# Shaping an antibody against YdgT, swap by swap

The starting design is an antibody Fv set against YdgT, a transcription modulator from Pantoea. All structures and outcomes here come from computer models, and none has been checked at the bench.

Target: MTALDYLMKFRKVNNPESLEKLYDHLHYSLDDNKELINMYRAADHRRAELASGGKLYDLGRVPKTVWHYVL

Starting design: VH: EVQLVESGGGLVRPGRSLRLSCTVSGFTFSRSYMSWVRQAPGKGLEWISFIMNKSYGDTKEYAASVKGRFTISRDDSKNIAYLQMNSLKTEDTAVYYCTRDKPTDSDFTFANPLGVWGQGTTVTVSS VL: DIQMTQSPSSLSASVGDRVTITCRTSQDIIYLLAWYQQKPGKAPKLLIFDADDLYTGVPSRFSGSGSGTVFTLTISSLQPEDFAAYYCQQSFNFPITFGQGTRLEIK

The predicted pose of the binder on its target:
């Protein structure tokens, strides 16, 4: 699956608690490094969206100021 | 004052090993992801290895051309990334660059390009 | 993996010319494409990211456009320092991949 595919899975949940449960499930379930990397990048993107009140950002368009709340 | 400095290149015979170092300064290395990119003489750029940070278990990936022979690693206490190159082949002859994305300390953007490059270290593998 | 094909592989042009370099991708990468310049014996330098965003410090004669599977780098009026190799790179999906490069030479 691509990182976009994982982002679309994460967008099915709309709060940080549900996001981290889905992340933990995928983190435990996946053992292919390419899949894990794609999933991790999508999770960070979705964390940034939820930190911005649920605003959706296109891939690669998350403002730098928003990333401070995720990192 | 962001800097990446590669070292450890040299001339080596096929089948031998070499370890490259990338010394980092001017940004928070421990939160950063790092890549190695190589360029054979007269050829284009080839990404060869990637390492995430400790929050993601230092997850690593490799290009098919080096998988099983090269190992990327990092030492956050020393601000150094490493590339261990085993079973070297003549086709591994290249300039090796370590790289990071263009941004500052916010380096988890999904589509970060490779904004920071070292000057490279040359590896020559020949009989 | 996402394959990146640049055209032309090389071109000759004169100072003051307008040139266009094309990058085609094997998959839709939306706009997650970067352009690099590399001079002989030097590390690559980032010019353009996200297809059309100019990196800080890069002269405004450089521009990028495109989306999906076709992207262009344009230099509106070539300067002597612009004769170099140019590479596209996608960051849509891991692993990272580069185009094969375009060599821009003085006519």
């Amino acid at each position: 699956m691509t990182a976009l595919d994982y982002l679309m899975k994460f967008r099915k949940v709309n709060n940080p608690e549900s996001l981290e449960k889905l992340y933990d499930h995928l983190h435990y379930s996946l053992d292919d490094n390419k899949e894990l990397i794609n999933m991790y990048r999508a999770a960070d993107h979705r964390r940034a969206e939820l930190a911005s009140g649920g605003k959706l950002y296109d891939l690669g368009r998350v403002p730098k100021t928003v990333w401070h709340y995720v990192l | 004052e962001v800097q990446l400095v590669e070292s450890g290149g040299g001339l080596v015979r096929p089948g031998r090993s070499l370890r490259l170092s990338c010394t980092v300064s001017g940004f928070t290395f421990s939160r950063s992801y790092m890549s190695w990119v190589r360029q054979a003489p007269g050829k284009g750029l080839e990404w060869i290895s990637f390492i995430m940070n400790k929050s993601y278990g230092d997850t690593k990936e490799y290009a098919a051309s080096v998988k099983g022979r090269f190992t990327i690693s990092r030492d956050d206490s020393k601000n150094i990334a490493y590339l261990q190159m085993n079973s070297l082949k003549t086709e591994d002859t290249a300039v090796y660059y370590c790289t990071r994305d263009k941004p500052t300390d916010s380096d988890f953007t999904f589509a970060n390009p490779l904004g920071v490059w070292g000057q490279g270290t040359t590896v020559t593998v020949s009989s | 993996d996402i394959q990146m094909t640049q055209s032309p592989s090389s071109l000759s042009a004169s100072v003051g010319d307008r040139v266009t370099i094309t990058c085609r991708t094997s998959q839709d990468i939306i706009y997650l494409l970067a352009w690099y310049q590399q001079k002989p014996g030097k590390a690559p330098k980032l010019l353009i990211f996200d297809a059309d965003d100019l990196y800080t410090g890069v002269p405004s004669r450089f521009s990028g456009s495109g989306s999906g599977t076709v992207f262009t780098l344009t230099i509106s009026s070539l300067q002597p320092e612009d004769f170099a190799a140019y590479y596209c790179q996608q960051s849509f999906n891991f692993p990272i991949t580069f185009g094969q490069g375009t060599r821009l030479e003085i006519k």

Residues are numbered sequentially along each chain, not by an antibody convention. Heavy-chain CDR-H2 lies against the target's helical I37, Y40 and D44, while CDR-H3 reaches R41 and W67. Light-chain CDR-L1 meets the target loop carrying L59 and R61, and CDR-L3 meets I37 and N38. This design is the first baseline, and any variant that improves on the baseline replaces it.

## Heavy-chain R31S, F108P, T109I; light-chain Y31L

Heavy-chain R31, F108 and T109 rest on the target's L71, W67 or both, and light-chain Y31 hydrogen-bonds to target L59 and R61. What happens when all four change?

Predicted affinity holds about level, so the baseline stays. Heavy-chain S31 loses contact, P108 grazes W67 and I109 moves to D44, while light-chain L31 packs against R61 without hydrogen bonds. The original contacts seem replaceable, at least in this combination.

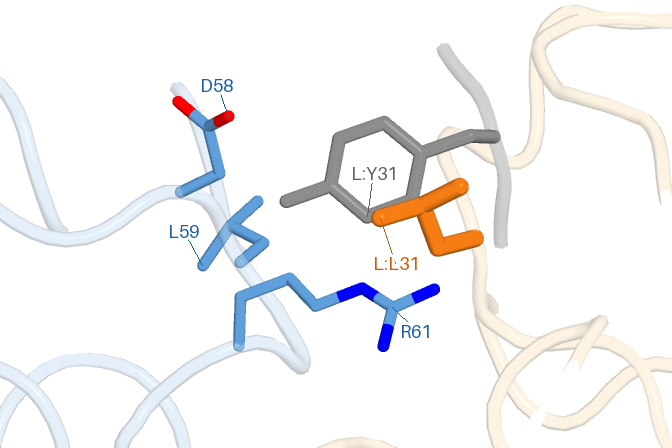
Light-chain Y31L near target L59 and R61, with the old side chain gray, the new one orange and target residues blue. Each close-up shows one of several predicted models, with close polar atoms joined by dashes; the text counts only contacts that most of the models share.

## Heavy-chain D105T; light-chain Y31F

Heavy-chain D105 has no lasting contact, while light-chain Y31 bonds to the target's L59 backbone and R61. How do threonine and phenylalanine fare?

The variant is a poorer predicted binder and cannot be placed reliably. Phenylalanine lacks tyrosine's hydroxyl, but so did the tolerated leucine, so the cause is unclear.

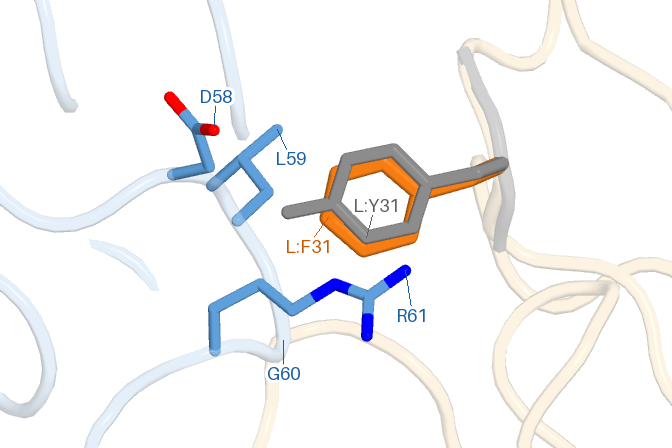
Light-chain Y31F overlaid on the baseline pose, near target L59, G60 and R61.

## Heavy-chain M52S, T104A, S106L; light-chain N93H

Heavy-chain M52 packs against target I37 and Y40, T104 has no steady partner, and S106 brushes K64 and W67. Light-chain N93 hydrogen-bonds to target N38. What do these swaps bring?

Predicted affinity falls, and the pose is uncertain. Serine probably covers I37 less well than methionine, though any of the swaps could contribute.

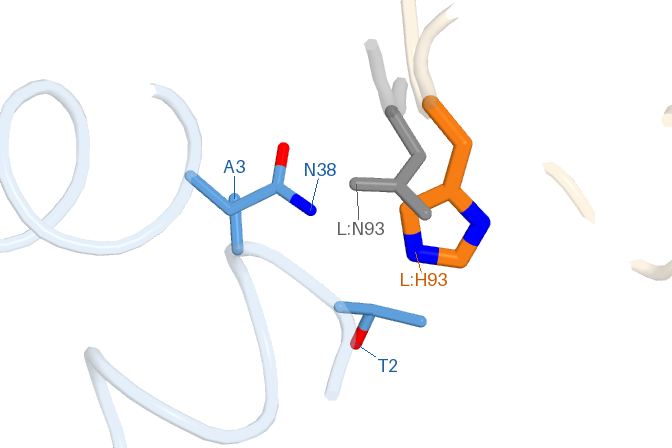
Light-chain N93H overlaid on the baseline pose, near target T2, A3 and N38.

## Heavy-chain F110W

F110, in CDR-H3, lies against the target's A3, R41 and L59. How does a larger ring do here?

It makes a better predicted binder and becomes the baseline. Tryptophan keeps those partners and adds H45 and W67, so its broader surface probably fills the site more fully. Light-chain F94 and P95 gain contacts with target N38 and K34, respectively, while light-chain D53 loses its salt bridge to R61.

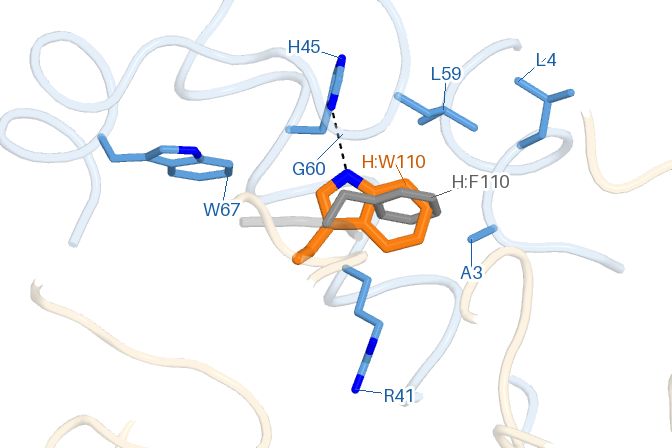
Heavy-chain F110W among target A3, R41, H45, L59 and W67.

## Heavy-chain Y56F, D107A; light-chain Y31W, N93R

Heavy-chain Y56 packs against target Y23, Y40 and D44 and hydrogen-bonds to D44 and R47, while D107 touches K64. Light-chain Y31 meets target L59 and R61, and N93 meets T2, A3 and N38. Which way does this set go?

Predicted affinity falls sharply, with no dependable pose. Losing the Y56 hydroxyl is one plausible cause, and putting arginine near the target's positive K34 is another.

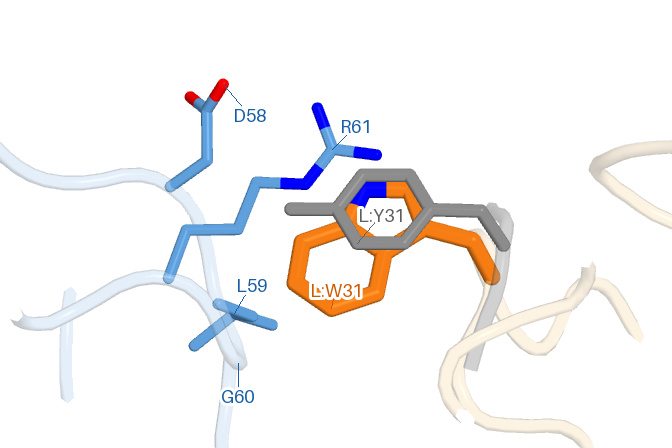
Light-chain Y31W overlaid on the baseline pose, near target L59, G60 and R61.

## Heavy-chain Y56V; light-chain L32M

Heavy-chain Y56 packs and bonds around target Y40 and D44, and light-chain L32 leans on target L59. What do valine and methionine offer?

This is a much poorer predicted binder, with no trustworthy placement. Valine has neither tyrosine's reach nor its hydroxyl, which may explain the loss, although L32M could share the blame.

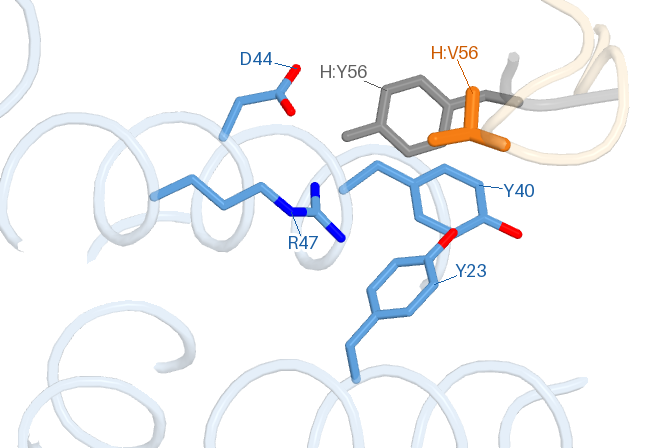
Heavy-chain Y56V beside target Y23, Y40, D44 and R47.

## Heavy-chain Y56M, D107G, F108Y, T109D

Y56 bonds to target D44 and R47, D107 touches K64, F108 skims W67, and T109 contacts G60, R61 and W67. What follows when both heavy-chain loops change?

Predicted affinity falls, and the model settles on no clear pose. Methionine cannot reproduce tyrosine's hydrogen bonds, but the CDR-H3 swaps may matter too.

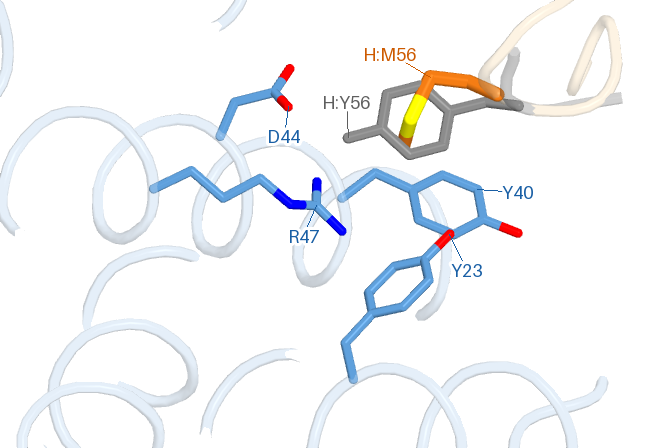
Heavy-chain Y56M overlaid on the baseline pose, near target Y23, Y40, D44 and R47.

## Heavy-chain R31Y, F50A

R31 packs against target L71 and bonds to its backbone, while F50 covers target I37. What comes of adding one ring and removing another?

The result is a far poorer predicted binder whose position is unresolved. Since heavy-chain R31 was replaced earlier without net cost, uncovering the hydrophobic I37 is the likelier cause.

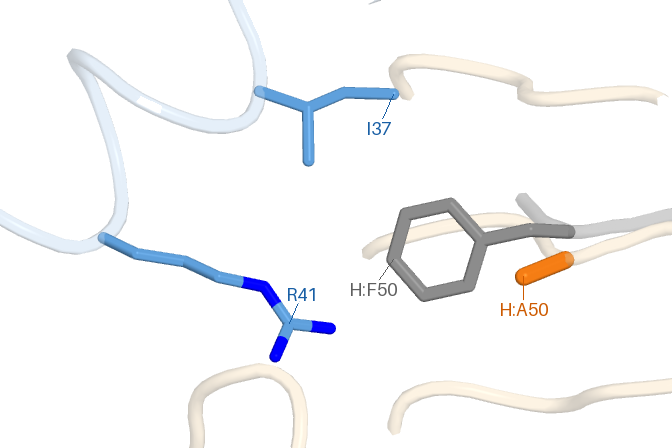
Heavy-chain F50A overlaid on the baseline pose, near target I37 and R41.

## Heavy-chain G57N, F108Y; light-chain L32F

Heavy-chain G57 has no regular partner and F108 only skims target W67. Light-chain L32 rests on target L59. How does the interface take three larger residues?

Predicted affinity rises, and all three carry forward. Heavy-chain N57 brushes target H27 and Y40, Y108 packs against R61, and light-chain F32 spans L59 and G60. Light-chain D50 and D52 also engage R61, while F92 loses its packing on L4 and L59. A closer hold on the R61 loop may explain the gain, though no swap can be credited alone.

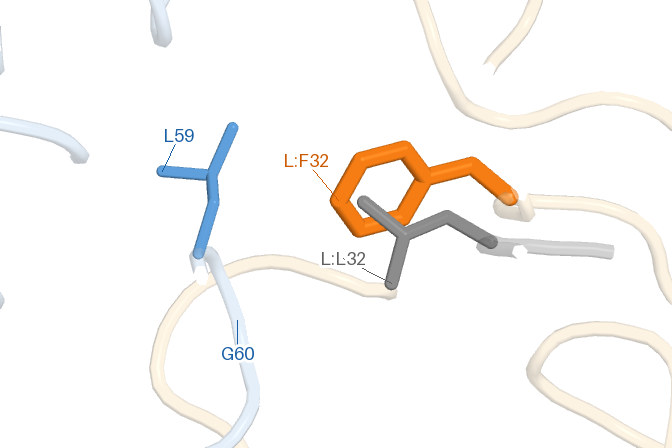
Light-chain L32F beside target L59 and G60.

## Heavy-chain F50Y, Y56W, Y108D

F50 covers target I37, Y56 bonds to D44 and R47, and Y108 lies against R61. What happens when these aromatics are exchanged?

Predicted affinity falls steeply, leaving no reliable pose. An added hydroxyl may suit I37 poorly, tryptophan may misfit beside D44, and aspartate gives up a packing ring.

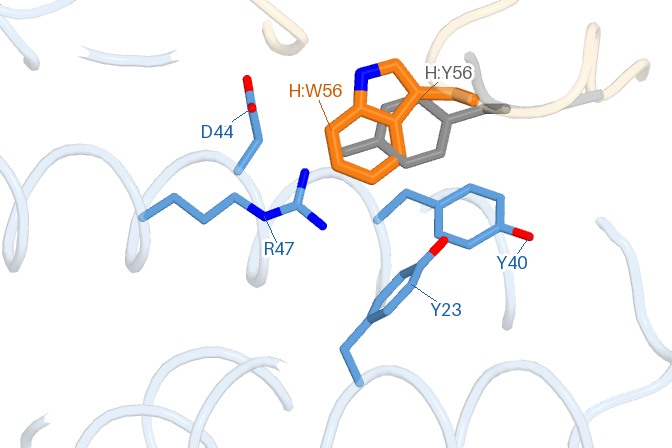
Heavy-chain Y56W beside target Y23, Y40, D44 and R47.

## Heavy-chain D105P; light-chain N93R

Heavy-chain D105 lightly touches target K64, and light-chain N93 hydrogen-bonds to target N38. How do proline and arginine compare?

They make a much poorer predicted binder with an uncertain pose. Proline may distort CDR-H3, and arginine may again be repelled by the target's K34.

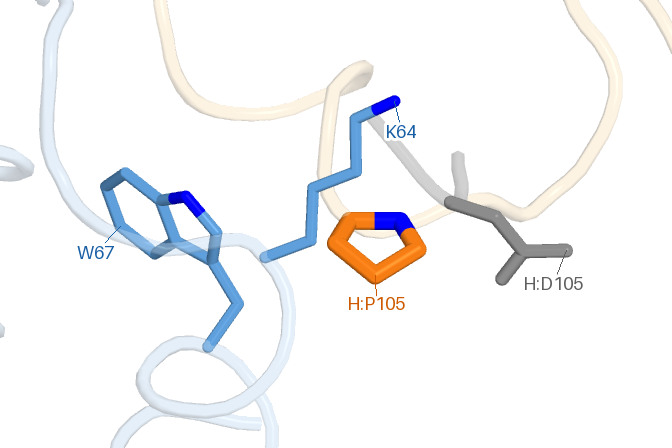
Heavy-chain D105P near target K64 and W67.

## Heavy-chain W110F; light-chain S91G

Heavy-chain W110 now packs against target A3, R41 and L59, while light-chain S91 has no steady contact. What if both shrink?

Predicted affinity rises, making this the baseline. Heavy-chain F110 keeps those partners and adds G60, and light-chain G91 grazes R41. Tryptophan did better earlier, so the preferred ring probably depends on its neighbours, or the glycine supplies the gain.

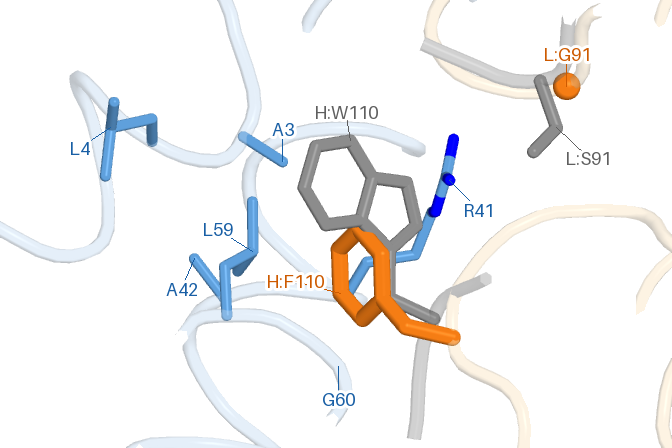
Heavy-chain W110F and light-chain S91G near target A3, R41, L59 and G60.

## Light-chain F94N

F94 packs against target K34 and I37, and its backbone bonds to K34. What does a small polar side chain do here?

Predicted affinity falls a long way, and no convincing pose remains. This lone swap suggests that the ring's cover of I37 and the lysine's hydrocarbon stem is important.

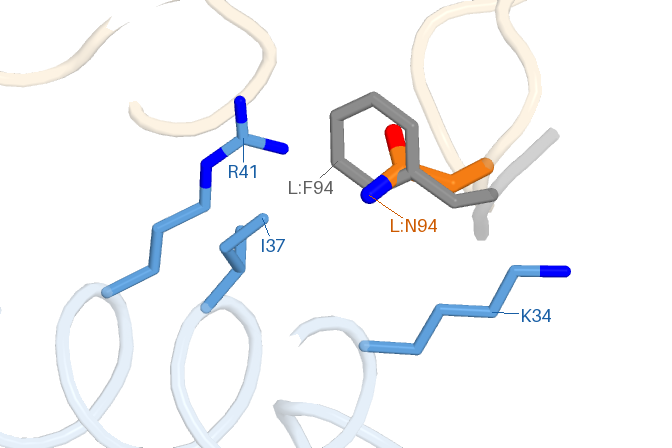
Light-chain F94N beside target K34, I37 and R41.

## Heavy-chain Y33F, F110W; light-chain Y31H, N93D

Heavy-chain Y33 brushes target D44, and F110 meets A3, R41, L59 and G60. Light-chain Y31 contacts target L59 and R61, and N93 bonds to N38. Where does this combination land?

It is a better predicted binder and the new baseline. Light-chain D93 keeps the N38 bond and forms a salt bridge with K34, while H31 bonds to both L59 and R61. Heavy-chain W110 settles on Y40 and R41, F33 makes no steady contact, N57 bonds to H27, and Y56 lets go of Y23 and R47. The new polar pairings plausibly help, but their shares cannot be separated.

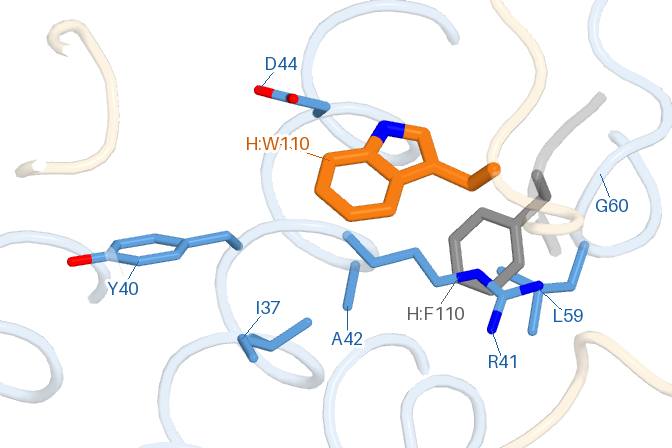
Heavy-chain F110W near target Y40, R41, L59 and G60.

## Heavy-chain M52L; light-chain H31Y

Heavy-chain M52 spans target I37 and Y40, and light-chain H31 bonds to target L59 and R61. How do leucine and a restored tyrosine fare?

Predicted affinity falls markedly. Heavy-chain L52 retains only Y40, F50 also leaves I37, and E61 nears the like-charged target D32. Light-chain Y31 loses the R61 hydrogen bond and G60 packing. Both patches appear weakened.

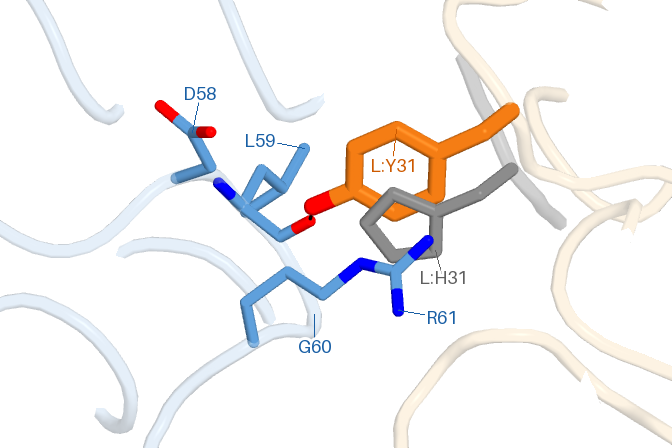
Light-chain H31Y beside target L59, G60 and R61.

## Heavy-chain M52L

In the baseline, M52 still touches target I37 and Y40. What does leucine do by itself?

It gives a poorer predicted binder. L52 again misses I37 and heavy-chain E61 approaches target D32, although W110 gains a bond to D44. Methionine's longer, flexible chain probably spans this patch better. The milder loss suggests that light-chain H31Y added to the previous one.

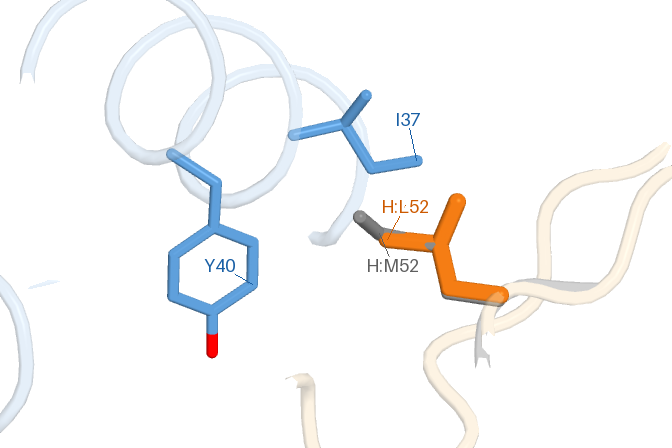
Heavy-chain M52L beside target I37 and Y40.

## The resulting design

The best design carries heavy-chain Y33F, G57N, F108Y and F110W with light-chain Y31H, L32F, S91G and N93D. It is a far better predicted binder than the start, with moderate confidence in its modelled interface.

Final design: VH: EVQLVESGGGLVRPGRSLRLSCTVSGFTFSRSFMSWVRQAPGKGLEWISFIMNKSYNDTKEYAASVKGRFTISRDDSKNIAYLQMNSLKTEDTAVYYCTRDKPTDSDYTWANPLGVWGQGTTVTVSS VL: DIQMTQSPSSLSASVGDRVTITCRTSQDIIHFLAWYQQKPGKAPKLLIFDADDLYTGVPSRFSGSGSGTVFTLTISSLQPEDFAAYYCQQGFDFPITFGQGTRLEIK

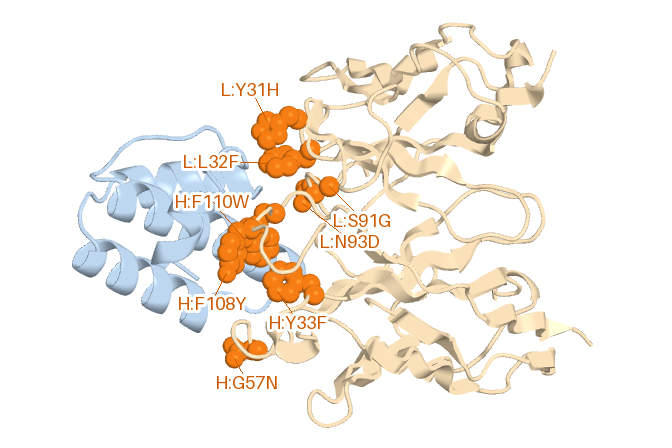
The final complex, with the target pale blue, the binder pale orange and side chains that differ from the start as orange spheres.

## What YdgT wants from a binder

The predictions favor hydrophobic cover around target I37 from heavy-chain F50 and M52 and light-chain F94, with single swaps supporting the last two. They favor tyrosine at heavy-chain 56, packing against Y40 and bonding to D44, and a large aromatic at heavy-chain 110 against R41, its best size apparently depending on context.

With less certainty, since these swaps came in groups, they favor light-chain H31 and F32 along the target loop from L59 to R61, and an acidic light-chain 93 facing K34 and N38. They argue against shorter or more polar side chains around I37, replacing heavy-chain Y56, and arginine at light-chain 93.